Engineer: The target is a STAS/SEC14 domain-containing protein from Methylococcaceae: MSAKIISTTDGIVTIKITGLFTYPDQLALQNATIDLIPQQGKISVLSIYEDFQGWSKDDRWEDVSFQEKSDPYIKKMAIVGEEKWRELALMSVGAGFRGFPVAYFQTAELDKAKAWLMSE

The starting binder is a nanobody, numbered sequentially along its chain: QVQLVESGGGLVQAGGSLRLSCAASESISSLNIYGWFRQAPGPEREFVATIYMRGDITYYRNSVKGRFTISRDNAKNTVYLQMNNMKPEDTAVYYCAATRLRYMADENNMSYWGQGTQVTVSS

Modelled complex:
């Protein structure tokens, strides 16, 4: 399993993705977070890429039903990773297209990412 | 099956401009993302620019930002890459690609690819 939830404190769901992100990894994260989606509030998401190798090839990425259900409950999303992944990561998560702000931070900027997620 | 055909490549002096065209065999609005990728000798194929057909949201590789512009013309079923202030490091084979995916649209997940057009920037 190359993706795990490592924290759910302060209204931030922190996810660590190691290596290649696969569609089964996305399903596992969805199953683990289904009880965390608040009925009346919003959560922020922090995704940390560790030794990231991109996304697997999978036709099932076309299924966006979870994103459509969860997006109204997302306040902000931050991604932390190596600079070489910035533009592809923003594109792959639909930054600018989603209904919430998305920002990318370098690995050394984890504290800045957390501060950004807690800001208005 | 969508067919993609690139044109407009060639030789240009450093500082010059070229416009690449990617003609699609079907309406370009039937897919969600079009993009340009390039491959120079050695390293793997790299992302250059993409456009989401809904809303014309664009993404650029940092090294081409401000110099390259991706755009489209629905009437001509064509996606363009305007490349200005070109540098020798822009020398590569440029590929047009497209997918119906809304997310996760990296090189691995592009469904349709052109054959490529060579761009060479002389110093």
């Amino acid at each position: 399993m190359s993706a795990k939830i490592i924290s759910t404190t302060d209204g931030i769901v922190t996810i660590k993705i190691t290596g290649l992100f696969t569609y089964p990894d996305q399903l596992a994260l969805q199953n683990a977070t289904i009880d965390l989606i608040p009925q009346q509030g919003k959560i922020s998401v922090l995704s940390i890429y560790e030794d990231f190798q991109g996304w697997s090839k999978d036709d099932r990425w076309e299924d966006v039903s979870f994103q459509e259900k969860s997006d109204p409950y997302i306040k902000k999303m931050a991604i932390v990773g190596e600079e070489k992944w910035r533009e592809l990561a923003l594109m792959s998560v639909g930054a600018g297209f989603r209904g919430f702000p998305v920002a990318y931070f370098q690995t050394a900027e984890l504290d800045k990412a957390k501060a950004w997620l807690m800001s208005e | 099956q969508v067919q993609l055909v690139e044109s407009g490549g060639g030789l240009v002096q450093a500082g010059g401009s070229l416009r690449l065209s990617c003609a699609a065999s079907e309406s370009i609005s039937s897919l969600n993302i079009y993009g340009w990728f390039r491959q120079a000798p050695g390293p793997e194929r790299e992302f250059v620019a993409t456009i989401y057909m809904r809303g014309d949201i664009t993404y650029y590789r940092n090294s081409v930002k401000g110099r390259f512009t991706i755009s489209r013309d629905n009437a001509k079923n064509t996606v363009y890459l305007q490349m200005n202030n070109m540098k020798p490091e822009d020398t590569a084979v440029y590929y047009c690609a497209a997918t119906r995916l809304r997310y996760m649209a990296d090189e691995n997940n592009m469904s349709y690819w052109g054959q490529g057009t060579q761009v060479t920037v002389s110093s």

How does it sit?

Analyst: Its CDR3 loop spans the target's Trp55 to Glu68 stretch and reaches Ser92 through Arg98. CDR2 lies against target Leu90, Met91 and Phe97, while framework Phe47 meets target Glu87 and Leu88. All the structures and outcomes here come from computer predictions, assessed at the interface, and none is measured.

Engineer: In CDR3, Asn109 hydrogen-bonds to the backbone of target Ser56 and Asp58. What does Asn109 to Gln do?

Analyst: Predicted binding is weaker, so the starting design remains the incumbent, the best so far. Gln bonds to the target backbone at Trp55 and Ser56 instead. Its extra methylene probably puts the amide out of register with Asp58.

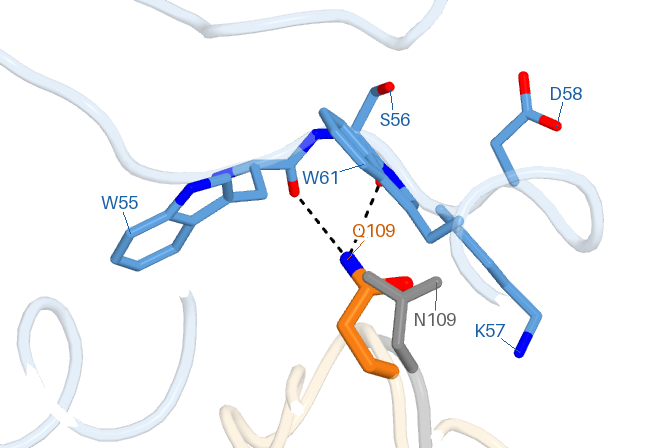
Asn109 to Gln beside target Trp55 through Asp58 and Trp61, with the old side chain gray, the new one orange and target residues blue. Only one of the repeated predictions is pictured each time, with dashes for its possible hydrogen bonds; the discussion ignores those that don't recur across predictions.

Engineer: What about Arg100 to Asn, Asp106 to Asn and Asn109 to Lys together? Arg100 forms a salt bridge with target Glu62, Asp106 rests on target Trp55, and Asn109 makes those backbone bonds.

Analyst: The mutant underperforms in silico. Lys109 pairs with target Asp59 and Asn106 meets target Trp61, but Asn100 has no steady partner, and binder Met104 leaves both target tryptophans. One new charge pair apparently cannot cover the combined losses.

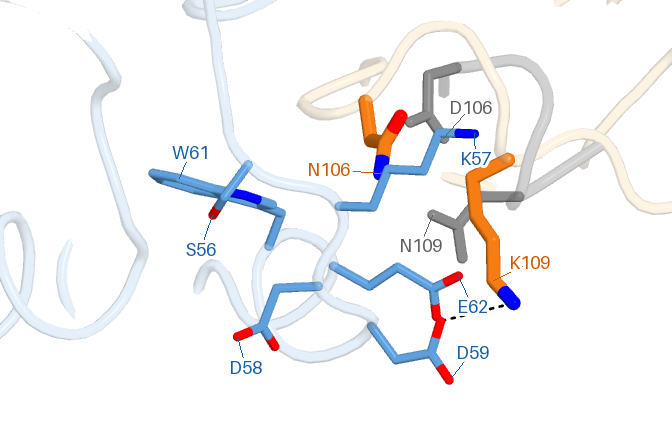
Asn109 to Lys and Asp106 to Asn near target Lys57, Asp59, Trp61 and Glu62, with the old binder laid onto the new pose.

Engineer: Take Tyr103 to Thr, Met104 to Trp and Asp106 to Met. On the target, Tyr103 touches Val64, Gln67, Val93, Gly94 and Arg98; Met104 touches Trp55, Trp61 and Ser92; and Asp106 touches Trp55.

Analyst: That is predicted to impair binding severely, and no reliable pose emerges. Shrinking one well-surrounded side chain while enlarging its neighbor may spoil the fit, though the three mutations cannot be judged separately.

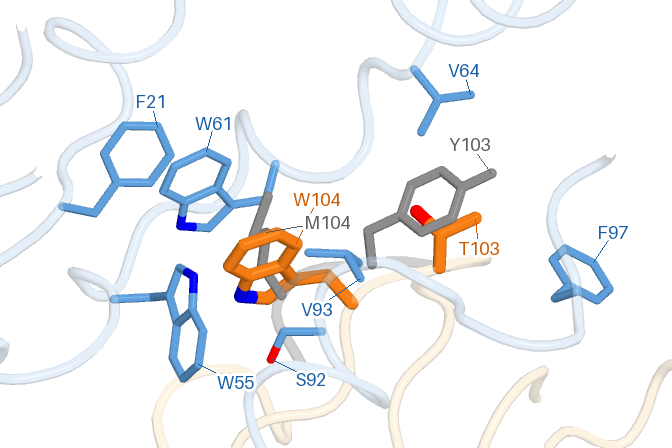
Tyr103 to Thr and Met104 to Trp near target Trp55, Trp61, Val64 and Phe97, with the mutant laid onto the earlier pose.

Engineer: Binder Ala105 only grazes target Met91 and Ser92. How does Ala105 to Asn fare?

Analyst: It scores far below the incumbent in the prediction. Asn packs against target Met91, and binder Tyr103 loses target Val93. Those small shifts hardly explain the drop; perhaps a larger, polar group fits this spot poorly.

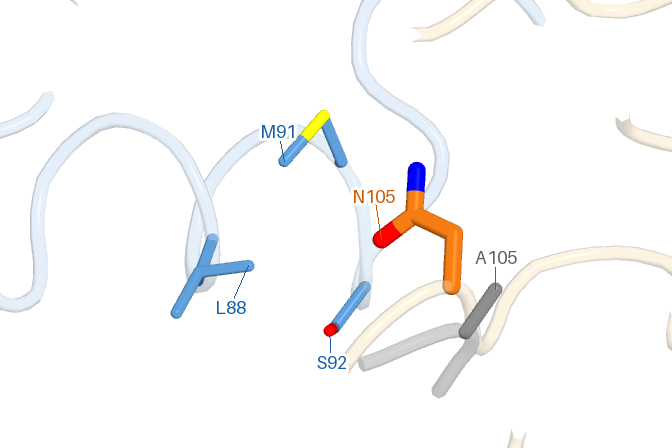
Ala105 to Asn beside target Leu88, Met91 and Ser92.

Engineer: Binder Asn108 bonds to the backbone of target Trp55 and leans on target Lys57. And Asn108 to Leu?

Analyst: Predicted binding is stronger, and this mutant becomes the incumbent. Leu108 bonds to target Lys57 through its own backbone. Elsewhere, binder Phe47 gains target Met91, binder Leu101 gains target Asp59, and binder Tyr103 trades target Val93 for Phe97. The benefit may come from the loop settling differently.

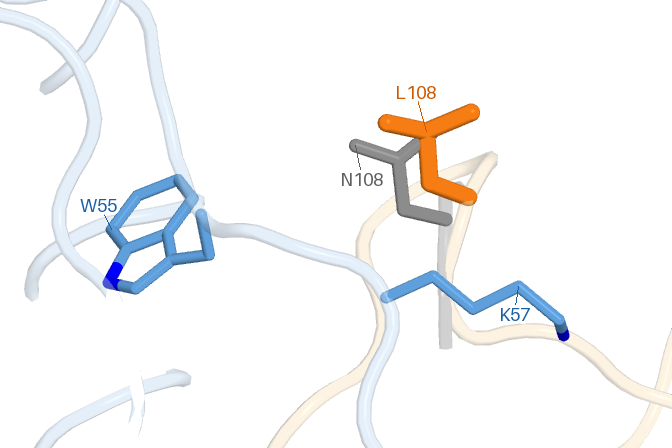
Asn108 to Leu beside target Trp55 and Lys57.

Engineer: With Leu108 in place, Tyr103 contacts target Val64, Ser92, Gly94 and Phe97. What happens with Tyr103 to Val?

Analyst: It is expected to reduce affinity sharply. Val merely brushes target Trp61, Met91 and Ser92. It is hydrophobic, but probably too short to span the surface that the ring covers.

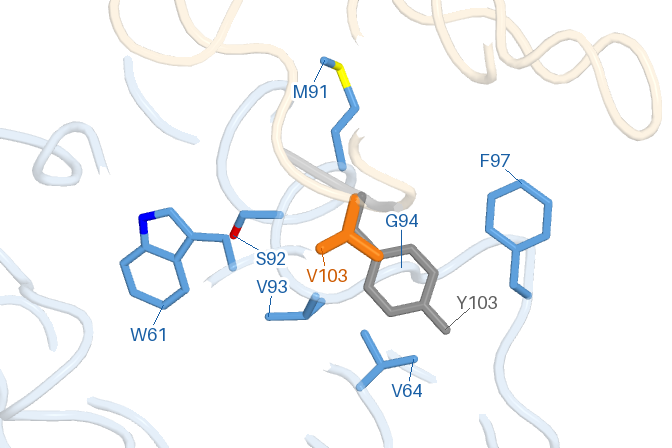
Tyr103 to Val among target Trp61, Val64, Met91 through Gly94 and Phe97.

Engineer: Consider Arg54 to Lys, Tyr103 to Asp and Leu108 to Asn. Arg54 skims target Phe97, Tyr103 has those same contacts, and Leu108 bonds to target Lys57.

Analyst: The combination underperforms the incumbent in silico. Lys54 still skims target Phe97, Asp103 keeps only target Ser92, and Asn108 recovers its original contacts. Losing the ring and undoing the leucine plausibly both cost something. The contacts do not explain why the drop is milder than with Val103.

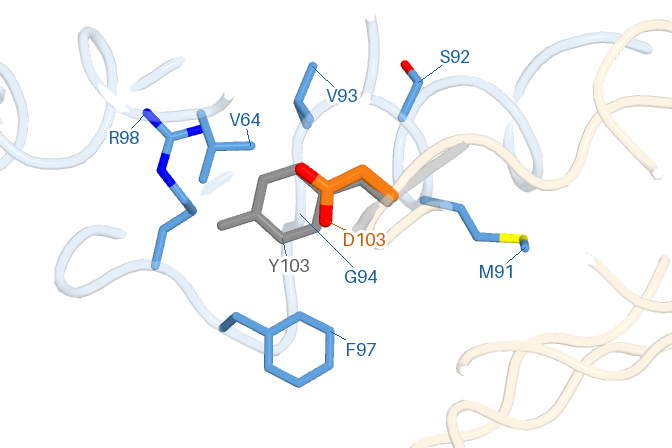
Tyr103 to Asp among target Val64, Met91 through Gly94, Phe97 and Arg98.

Engineer: In CDR2, Tyr59 lies against target Leu90 and Met91. What of Tyr59 to Leu?

Analyst: Predicted binding is much weaker. Leu keeps target Met91 and meets Glu87, but lets go of Leu90. A flat ring likely covers this helix surface better than a branched chain.

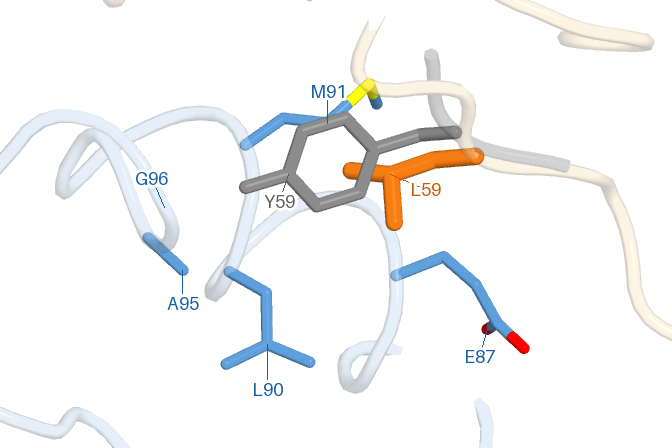
Tyr59 to Leu near target Glu87, Leu90, Met91, Ala95 and Gly96.

Engineer: Leu108 has its backbone bond to target Lys57. Does Leu108 to Ile matter?

Analyst: In the model it scores below the incumbent, so Leu stays. Ile retains the bond and even packs on target Lys57, so the contacts offer no explanation. Branching closer to the backbone may suit the loop less well.

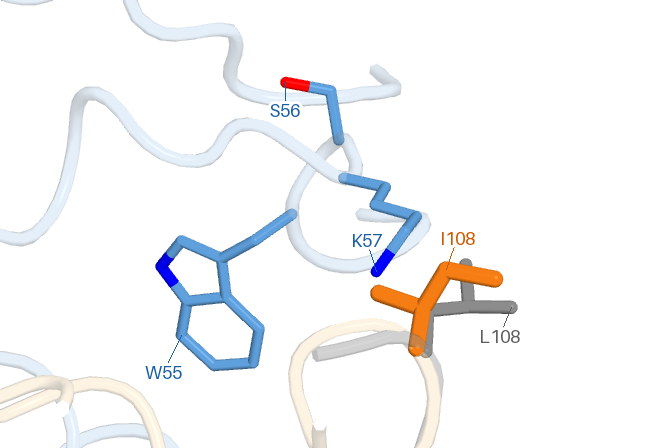
Leu108 to Ile beside target Trp55, Ser56 and Lys57.

Engineer: Binder Tyr52 touches target Met91 and Phe97. What about Tyr52 to Lys?

Analyst: Predicted binding is essentially unchanged, and the incumbent stays. Lys holds target Met91, presumably with its hydrocarbon stem, but loses Phe97. Binder Ile33 gains target Met91 while binder Phe47 loses it, one of several shifts that seem to balance out.

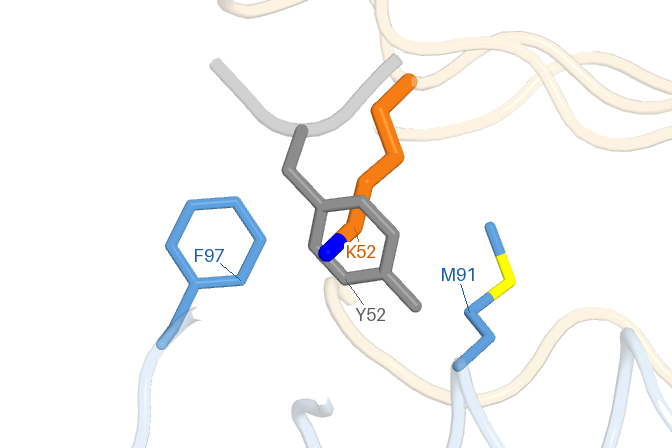
Tyr52 to Lys beside target Met91 and Phe97.

Engineer: Now Tyr52 to Phe, Leu108 to Glu and Asn109 to Phe. Tyr52 sits on target Met91 and Phe97, while the other two hydrogen-bond along target Ser56 to Asp58.

Analyst: The mutant underperforms badly in silico, with no trustworthy pose. Phe109 cannot make the amide's bonds, and Glu108 adds negative charge near an acidic stretch of the target. Either could contribute, but neither is isolated.

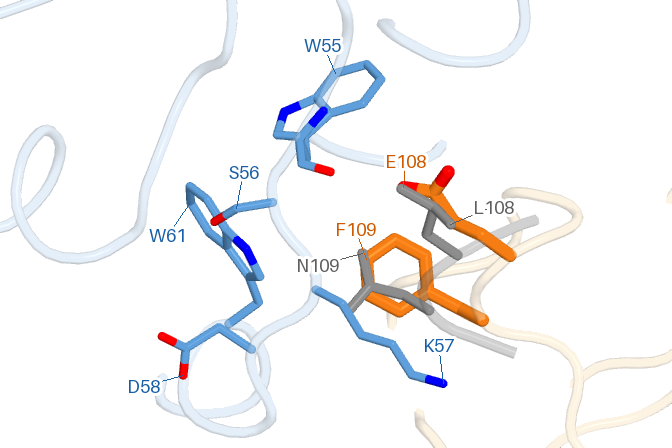
Asn109 to Phe and Leu108 to Glu near target Trp55 through Asp58 and Trp61.

Engineer: How about Arg102 to Asn, Met104 to Gln and Asp106 to Trp? Arg102 touches target Val64 and pairs with Glu68, Met104 lies against target Trp55, Trp61 and Ser92, and Asp106 touches target Trp55.

Analyst: Together they are predicted to impair binding greatly. Asn102 keeps target Val64 alone, and Trp106 moves to target Met91. Gln104 bonds to target Gln26, Gln67 and the backbone of Trp61 and Asp63, but leaves Trp55 and Ser92. New hydrogen bonds may be poor compensation for methionine's nonpolar packing, although all three mutations could matter.

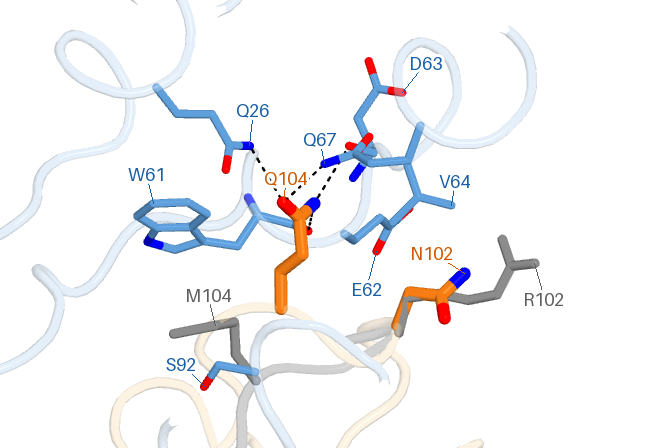
Met104 to Gln and Arg102 to Asn near target Gln26, Trp61 through Val64, Gln67 and Ser92.

Engineer: Take Tyr52 to Phe, Tyr59 to Lys and Asp106 to Asn. Both tyrosines touch target Met91, with Tyr52 also on Phe97 and Tyr59 on Leu90; Asp106 rests on target Trp55.

Analyst: Predicted binding is far weaker, and the model finds no convincing placement. Given the Leu59 result, losing that ring is a reasonable suspect, though the other mutations may contribute.

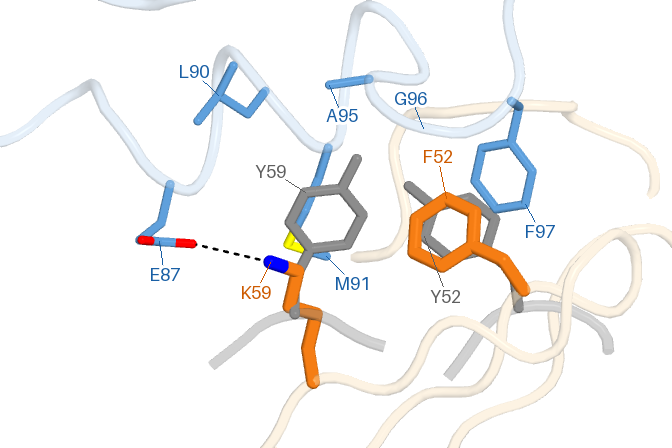
Tyr59 to Lys and Tyr52 to Phe near target Glu87, Leu90, Met91 and Phe97.

Engineer: And Tyr59 to Gln alone, at that contact with target Leu90 and Met91?

Analyst: A large loss of affinity is expected, again without a dependable pose. A flexible polar amide is probably a poor cover for those hydrophobic side chains.

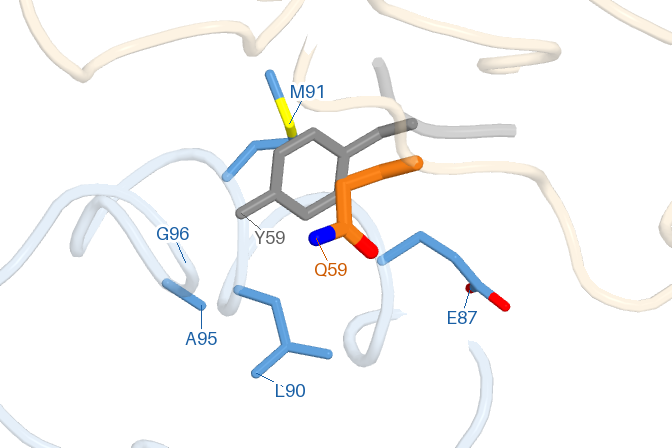
Tyr59 to Gln near target Glu87, Leu90, Met91, Ala95 and Gly96.

Engineer: What about Thr50 to Ile, Arg102 to Gln and Ser111 to His? Thr50 touches target Met91, Arg102 meets target Val64 and Glu68, and Ser111 has no steady partner.

Analyst: This mutant outperforms the incumbent in silico and replaces it, carrying all three forward with Leu108. Ile50 stays on target Met91, Gln102 keeps target Val64 without the salt bridge, and His111 hydrogen-bonds to target Asp59. Greasier packing and the new bond could each help, but the credit cannot be divided.

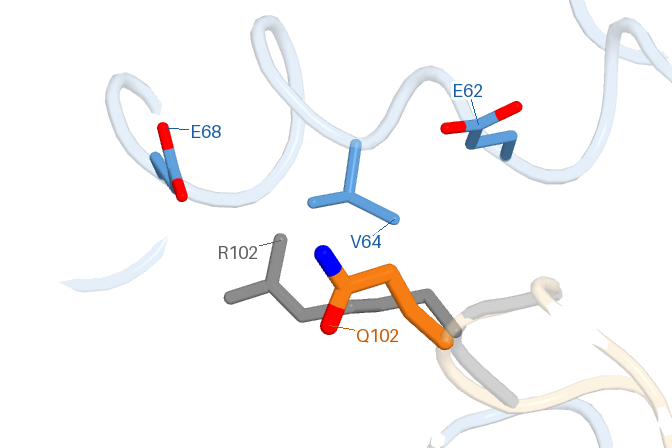
Arg102 to Gln near target Glu62, Val64 and Glu68.

Engineer: Binder Leu101 packs against target Asp59, Trp61 and Glu62. What does Leu101 to Asn do?

Analyst: It is expected to enhance affinity, so Asn101 joins the incumbent. It keeps target Trp61 and bonds to the backbone of Glu62. Binder Arg100 regains its salt bridge to target Glu62, and binder Tyr103 exchanges target Ser92 for Val93 and Arg98. A small amide probably suits these acidic surroundings better than leucine.

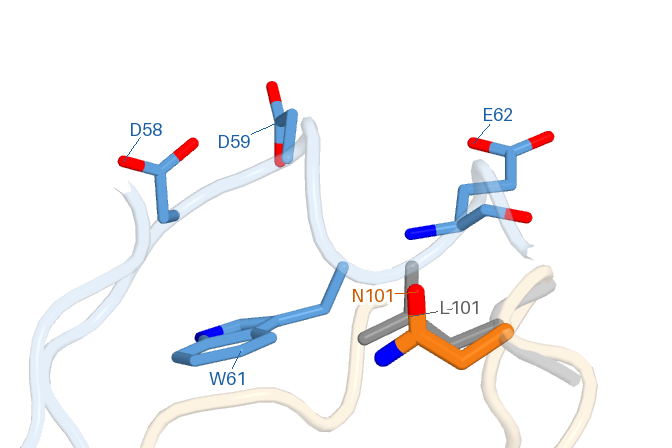
Leu101 to Asn near target Asp58, Asp59, Trp61 and Glu62.

Engineer: Consider binder Asp56 to Gly, Asn109 to Phe and His111 to Asp. Asp56 has no steady contact, Asn109 bonds to target Ser56 and Asp58, and His111 to target Asp59.

Analyst: In silico, that scores far below the incumbent. Phe109 packs on target Trp55, Lys57 and Trp61, but the hydrogen bonds from 109 and 111 vanish, as does the Arg100 salt bridge. Gly56 and Asp111 find no steady partner. Lost bonds and repulsion from target Asp59 may both count.

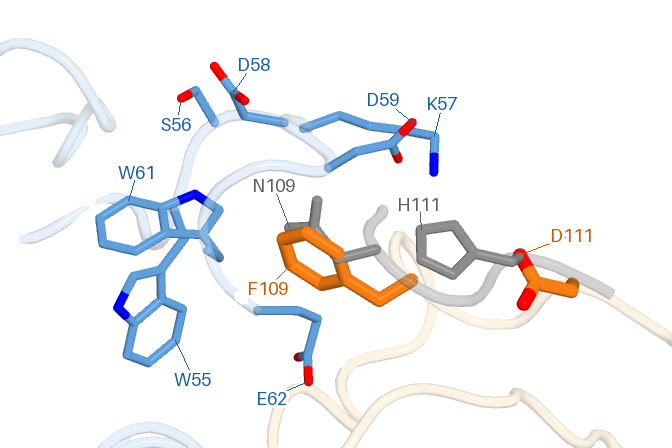
Asn109 to Phe and His111 to Asp near target Trp55 through Asp59, Trp61 and Glu62.

Engineer: Tyr59 now touches target Glu87, Leu90 and Met91. How does Tyr59 to Val compare?

Analyst: It is predicted to impair binding, so Tyr stays. Like Leu, Val misses target Leu90, and binder Phe47, Arg54 and Ile57 each lose a contact. The ring seems to support this whole patch, though the contacts leave unclear why Val costs less than Leu did.

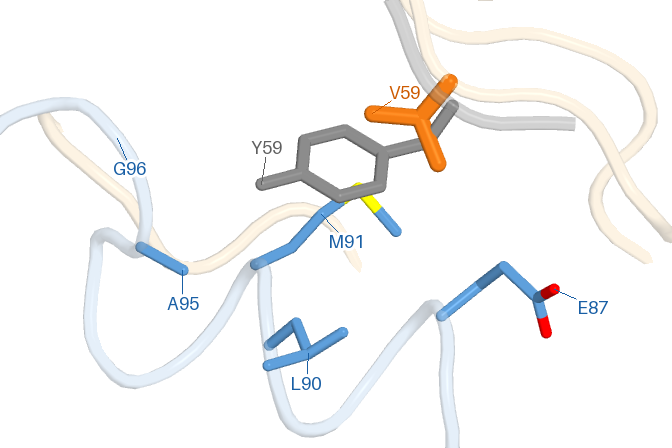
Tyr59 to Val near target Glu87, Leu90, Met91, Ala95 and Gly96.

Engineer: Which design comes out best overall?

Analyst: The one carrying Thr50 to Ile, Leu101 to Asn, Arg102 to Gln, Asn108 to Leu and Ser111 to His. Its predicted binding is much stronger than the starting design's, and its interface is modelled with confidence.

Its sequence is: QVQLVESGGGLVQAGGSLRLSCAASESISSLNIYGWFRQAPGPEREFVAIIYMRGDITYYRNSVKGRFTISRDNAKNTVYLQMNNMKPEDTAVYYCAATRNQYMADELNMHYWGQGTQVTVSS

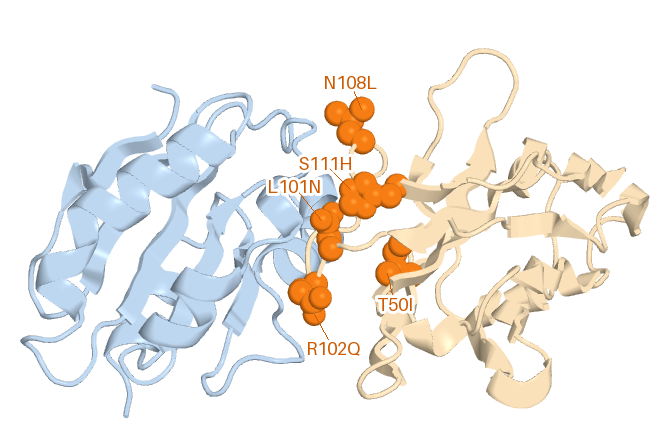
The whole final complex, with the target pale blue, the binder pale orange and side chains that differ from the start as orange spheres.

Engineer: So what does this target want from a binder?

Analyst: The predictions favor two tyrosines: binder Tyr59 over target Leu90 and Met91, and binder Tyr103 reaching from target Val64 to Phe97. Binder Phe47 and Ile50 add nonpolar cover on target Met91, while position 52 tolerates Lys. Met104 lies against target Trp55 and Trp61, though it only ever changes alongside other residues.

Along the target's acidic stretch, they favor well-placed polar groups: binder Asn101 and Asn109 for backbone bonds, Arg100 for target Glu62, and His111 for target Asp59. Leu is preferred at binder position 108, and the salt bridge to target Glu68 appears dispensable.

They argue against smaller replacements for those two tyrosines, Asn in place of Ala105, Gln at 109 and Ile at 108. Adding a contact does not by itself bring stronger predicted binding.